Student: How does a binder cover a site where hydrophobic side chains lie among charges of both signs? That is the problem posed by this Arm DNA-binding domain-containing protein from Enterobacterales.

The target sequence is: MTQYRQQNNKNDGITQRNTDVLTDKKLKSLKPEGKLYKLSDRDGLYVAVSKTGVISFRYDYRFNRCRDTITFGRYSDDGITLAEARNLLLEAKKLLNSGVSPASS

The starting nanobody is: QVQLQESGGGLVQAGGSLRLSCAASGITSDNYNMAWYRQTPGKQRERIAIIMQLGLTYYVDSVKGRFTISRDDAKNTMYLQMNSLIPEDTAVYYCNLRVFGDDDEDDFWGRGTQVTVSS

Co-folded model of the target and the binder:
């Protein structure tokens, strides 16, 4: 994760480097790479790009010392938007903070 | 082999309720979502409700507040409680399970169950 520096230096013109967050333009440019690969958004949200090019929004979390992954949906015409994925992440974090976990099958 | 079987469809008068069930077997992954879709003749199948891990749910506006998706983990069964039914809810309802693997995704579908809402 690339770190932002929050310095303000008067008159020196130094440009702060952005952390890589996802955009629709970036997501539309992603190509399959022969193996699943992952790209981070913010707040722990990421996308996984499958071998066939399917893009899914995911979040890895810990609950009761167990590590798990939630998939919010696909970035596709019949899927969800980047904005919707970010909203679902916020809801997931609310549930985790309240001590709720999905019932396992 | 993931297998899905819907039940609970039928004929109901407007204003009534139905509860659809989807019994799932053969699931070997813990990274999946389950959803209900419906299809009317001449239209494409639409996703109307989805349930994710953490108990997260999502509904299309046309059913929000009237339909409730839920799961019973002990029975590997997903439900759709449909209240305040209107004739526009008449459709074939399909259960969907989407598995997210390391390298690919797989969709699994039930055969569908007919819901008919009479005025």

Tutor: It has to bury nonpolar surface while leaving polar groups with partners or with water. All structures and binding outcomes here are computational predictions, and none comes from an experiment. Numbering runs sequentially along each chain, without an antibody scheme.

Student: What do Y32P in CDR1 and Q53E in CDR2 do together?

Tutor: Predicted affinity is about the same, so the parent, our best design so far, stays. Binder position 32 has no steady contact either way. E53 still rests against target I70, but trades a hydrogen bond to the T69 backbone for one to Y61, and sits near the like charge of target D68.

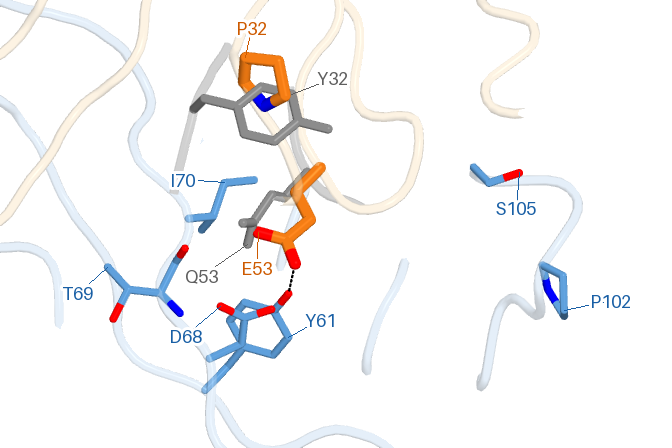
Q53E and Y32P, with old side chains gray, new ones orange, and target residues including Y61, D68, T69 and I70 blue. These views use one predicted model apiece and draw its polar contacts as dashes; the text goes by what most predictions agree on, which may be fewer bonds.

Student: And Q53K alone?

Tutor: Predicted affinity rises, and this variant becomes the parent. K53 keeps the contacts with target T69 and I70 while adding packing and a salt bridge with D68. That charge pairing plausibly explains the gain.

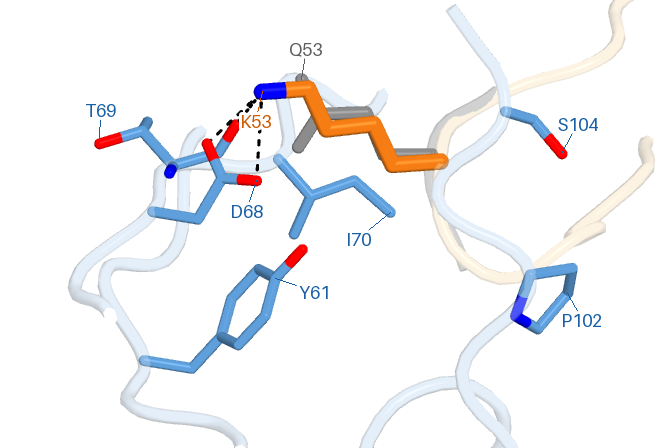
Q53K beside target Y61, D68, T69 and I70.

Student: What about L56I in CDR2?

Tutor: The predicted effect is neutral, and leucine stays. Isoleucine keeps target E91 and L95, gives up I70, F72 and L88, and reaches A92. This patch seems to accept either hydrophobic shape.

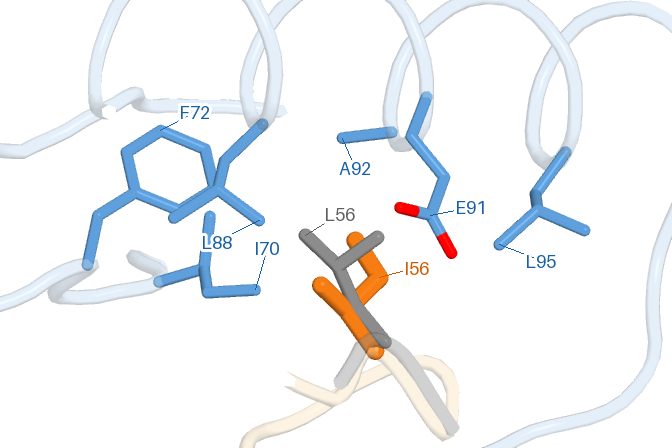
L56I among target I70, F72, L88, E91, A92 and L95.

Student: How does Y32F fare with F100G in CDR3?

Tutor: Predicted binding hardly changes, so neither is kept. Position 32 remains without a steady partner, and glycine removes the ring that lies against target T71. Binder framework residue R47 gains a salt bridge with target D78, which might offset the loss.

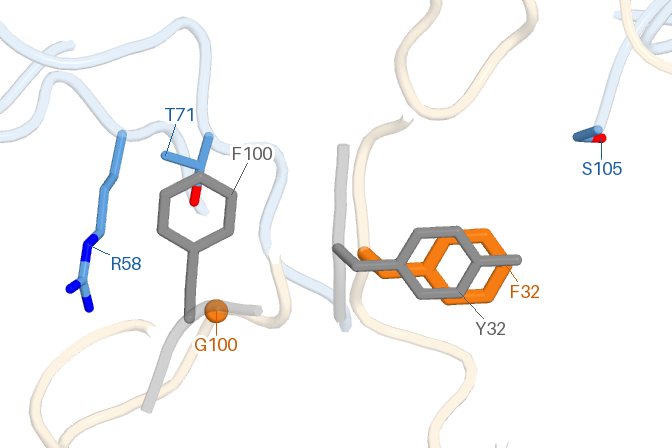
F100G and Y32F with target R58, T71 and S105.

Student: What about G55K in CDR2 with F100Y?

Tutor: This variant is predicted to bind more tightly, and both replacements carry forward. Y100 covers target S56 as well as T71, while position 55 has no lasting contact before or after. The wider packing may help, but neither replacement is tested alone, so the credit belongs to the pair.

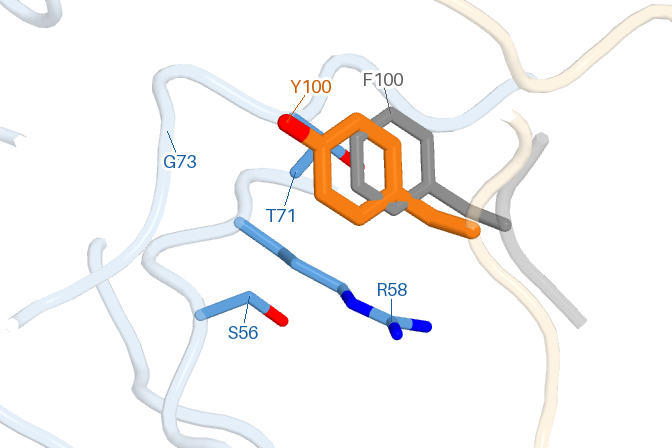
F100Y near target S56, R58, T71 and G73.

Student: And M52N in CDR2 with Y100F?

Tutor: Predicted affinity falls sharply, so the parent stands. M52 lies against target I70, F72 and L88, whereas asparagine reaches only I70. Binder L56 also loses target I70 and F72, while F100 retains S56 and T71. A short polar side chain probably suits this hydrophobic patch poorly, though losing the tyrosine hydroxyl may contribute.

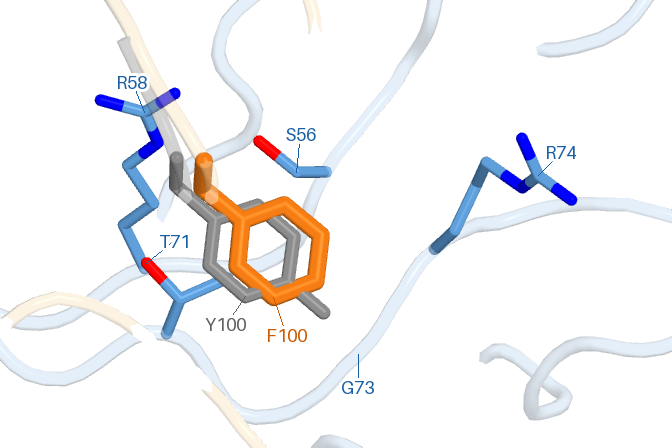
Y100F with target S56, R58, T71, G73 and R74.

Student: What happens with Y32P and K53Q?

Tutor: The pair is predicted to weaken binding and is dropped. P32 again has no steady contact. Q53 hydrogen-bonds to target Y61, D68 and the backbone of T69 and I70, but the salt bridge is gone, and binder N31 switches from target T71 to D68. Given Q53K alone, neutral hydrogen bonds seem a poor substitute for the charge pair.

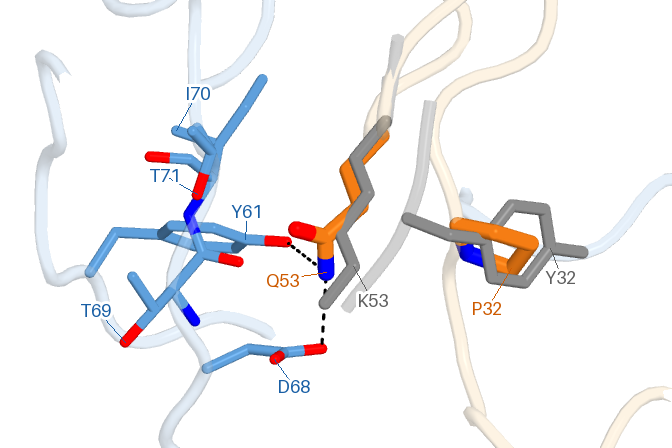
K53Q and Y32P with target Y61, D68, T69, I70 and T71.

Student: What does Y58R in the binder's CDR2 do?

Tutor: The predicted effect is positive, making this the new parent. Tyrosine hydrogen-bonds to target E84 and leans on E84 and L88. Arginine keeps the L88 contact and forms a salt bridge with E91. Its aliphatic stem and charged tip appear well matched to a helix bearing both leucine and glutamate.

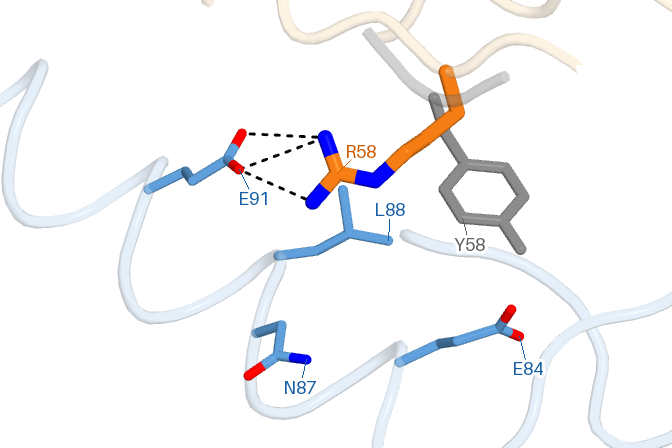
Y58R beside target E84, N87, L88 and E91.

Student: And D103F in CDR3?

Tutor: Predicted affinity stays level, and aspartate remains. Phenylalanine still touches target K51 but loses both the salt bridge and the backbone hydrogen bond to it. Binder R58 gains a salt bridge with target E84, possibly compensating.

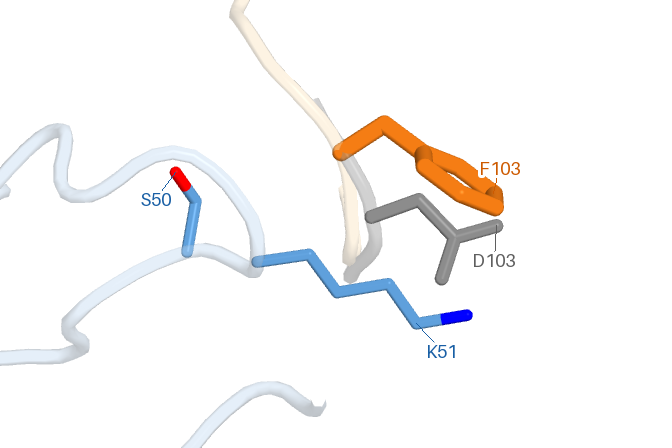
D103F near target S50 and K51.

Student: How about G101H in the same loop?

Tutor: It is predicted to bind far more weakly, so glycine stays. The backbone at 101 still hydrogen-bonds to target R58, while binder D103 loses its backbone bond to target K51. D103F loses that bond too, so the contacts don't explain the drop. Perhaps the loop needs a conformation that glycine adopts more easily.

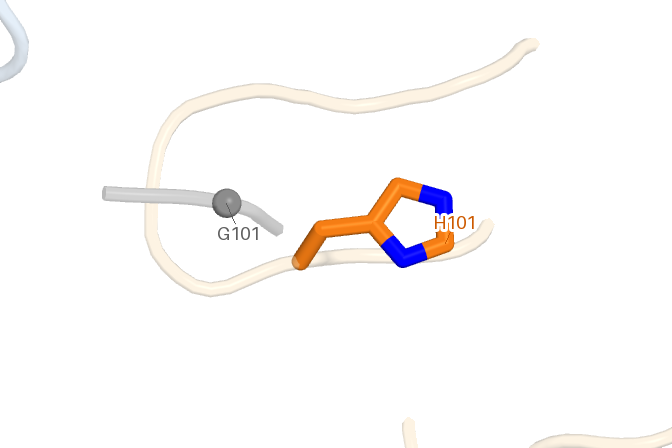
G101H, with no target residue close enough to be drawn.

Student: What about L54F in CDR2?

Tutor: There is little predicted change, and the parent keeps leucine. Beyond leucine's contacts with target Y61, A92 and L96, phenylalanine reaches I70, L95, V100, S101 and P102, with a backbone hydrogen bond to P102. More contact need not mean higher predicted affinity.

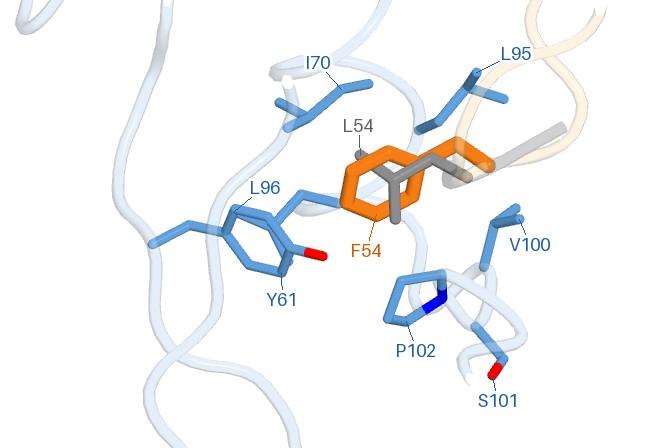
L54F among target Y61, I70, L95, L96, V100, S101 and P102.

Student: And N33L in CDR1 with D102Y in CDR3?

Tutor: The predicted effect is negative, and neither is retained. Leucine cannot make asparagine's side-chain hydrogen bond to the target T71 backbone and only grazes T71 and G73. Position 102 skims the target either way. The pose shifts, and binder M52 leaves target I70 and F72. The lost hydrogen bond is a plausible cause, but the two replacements aren't separated.

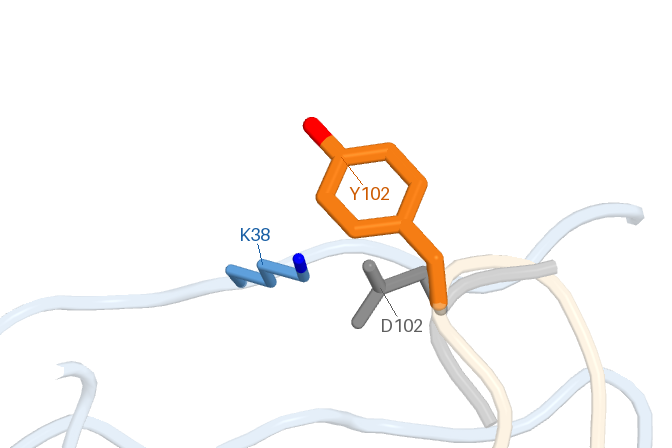
D102Y near target K38, with the old binder laid onto the new pose.

Student: What does D103P do?

Tutor: Predicted affinity falls steeply, and the parent stays. Position 103 loses all its contacts with target K51, the pose shifts, and binder N31 and N33 lose their hydrogen bonds to target T71. Since phenylalanine is tolerated here, proline's constraint on the backbone is a likelier cause than the missing charge.

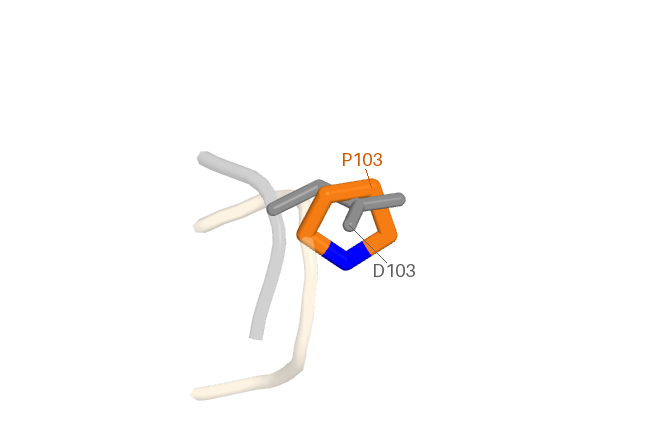
D103P, with the old binder laid onto the new pose and no target residue near enough to be drawn.

Student: And D103I?

Tutor: Predicted binding is essentially unchanged, so it isn't adopted. Isoleucine preserves the packing and backbone hydrogen bond with target K51, without the salt bridge. That again suggests this charge is dispensable.

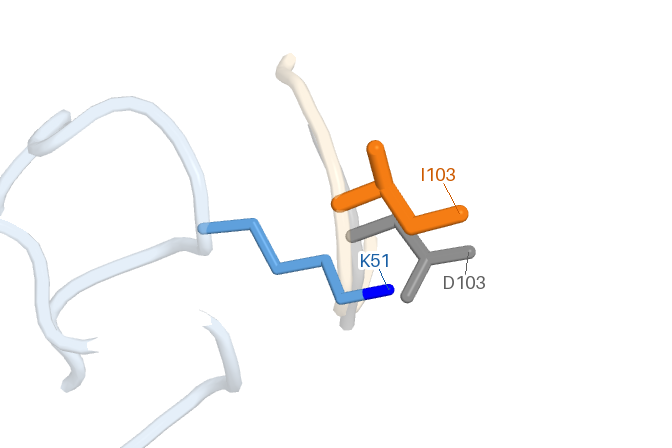
D103I beside target K51.

Student: How does N31Y in CDR1 fare?

Tutor: It is predicted to bind about as tightly as the parent, which stays. The hydrogen bond to target T71 gives way to packing against T71 and G73 and a hydrogen bond to the R74 backbone. The binder takes a different pose, however, so tyrosine may not fit the original one.

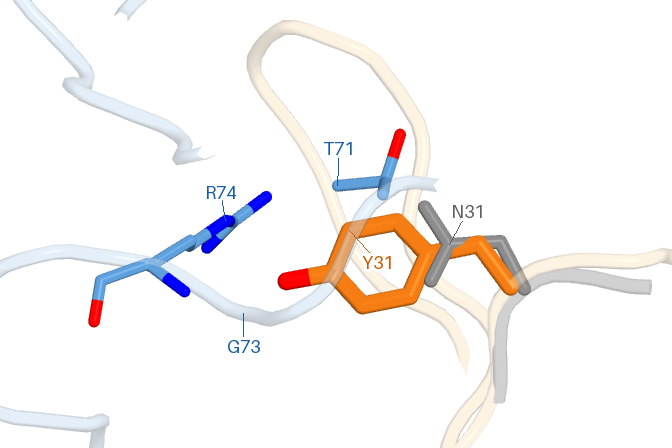
N31Y with target T71, G73 and R74, the old binder laid onto the new pose.

Student: What about N31Q?

Tutor: The predicted effect is strongly negative, so asparagine remains. Glutamine still hydrogen-bonds to target T71 and adds bonds to the T69 and T71 backbone. But the pose shifts: binder N33 loses its bond to target T71, and M52 loses target I70 and F72. The longer amide may satisfy itself at the expense of other anchors.

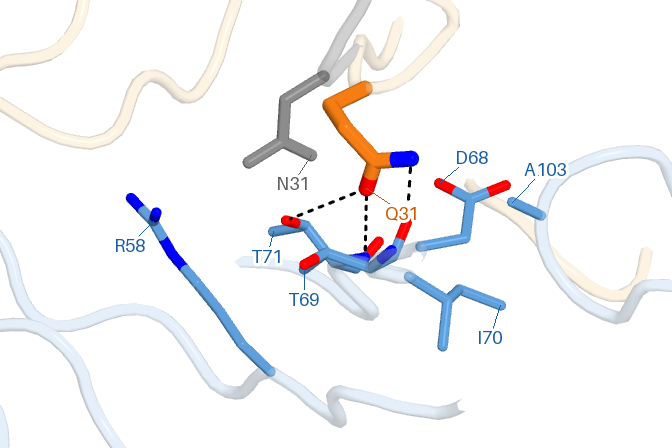
N31Q near target R58, D68, T69, I70 and T71.

Student: And D104G in CDR3?

Tutor: It is predicted to strengthen binding and joins the parent. Aspartate's hydrogen bond to target T52 goes, and glycine merely brushes S50, T52 and V54. Around it, binder D102 takes over from D103 the backbone bond to target K51 and settles against L36, while G101 releases target R58. Glycine's flexibility may let the loop seat itself better.

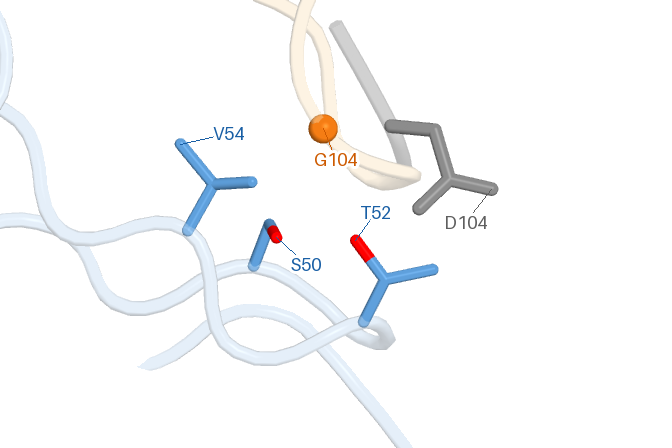
D104G beside target S50, T52 and V54.

Student: What does E105R, next along the loop, do?

Tutor: This variant is predicted to bind much more weakly and is discarded. E105 lies against target R74 in a salt bridge. Arginine puts like charges together there, and although it pairs with target D77, the pose is different. Turning attraction into repulsion is the likely cost.

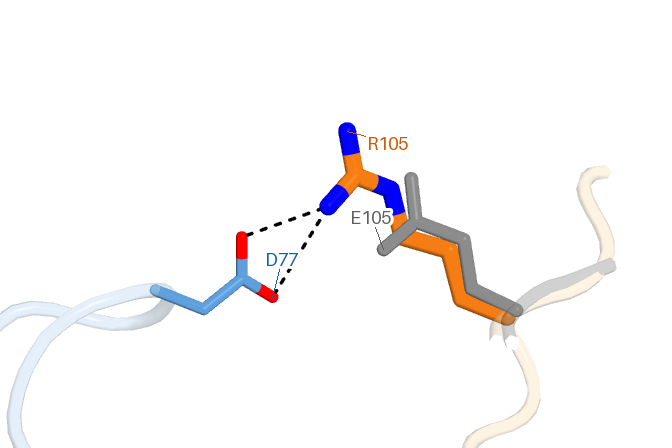
E105R with target D77, the old binder laid onto the new pose.

Student: Which design is best overall?

Tutor: The one carrying Q53K, G55K, Y58R, F100Y and D104G. It is predicted to bind far more tightly than the start, with a confidently modelled interface.

Its sequence is: QVQLQESGGGLVQAGGSLRLSCAASGITSDNYNMAWYRQTPGKQRERIAIIMKLKLTRYVDSVKGRFTISRDDAKNTMYLQMNSLIPEDTAVYYCNLRVYGDDGEDDFWGRGTQVTVSS

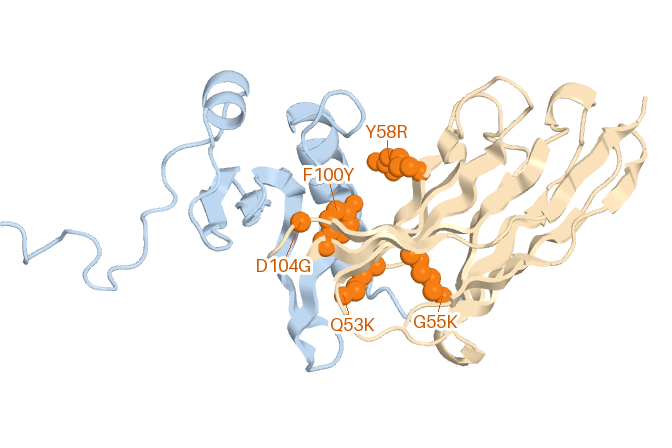
The whole final complex, with the target pale blue, the binder pale orange, and side chains that differ from the start as orange spheres.

Student: So what does this target want from a binder?

Tutor: The predictions favor a hydrophobic centre flanked by complementary charges. Binder M52, L54 and L56 cover target Y61, I70, F72 and the helix face from L88 to L96, with no evident gain from more bulk at 54. Around them, positive side chains at binder 53 and 58 pair with target D68 and E91, and a negative one at 105 pairs with target R74.

They also favor binder N31 and N33 hydrogen-bonding to target T71, and Y100 lying against target S56 and T71, although tyrosine's benefit appears only together with K55. In CDR3, glycine is preferred at 101 and 104, while 103 accepts acidic or hydrophobic side chains.

The replacements to avoid, on these predictions, are glutamine at 31, histidine at 101, proline at 103 and charge reversal at 105. Asparagine at 52 and leucine at 33 are suspect too, though each appears only alongside another replacement.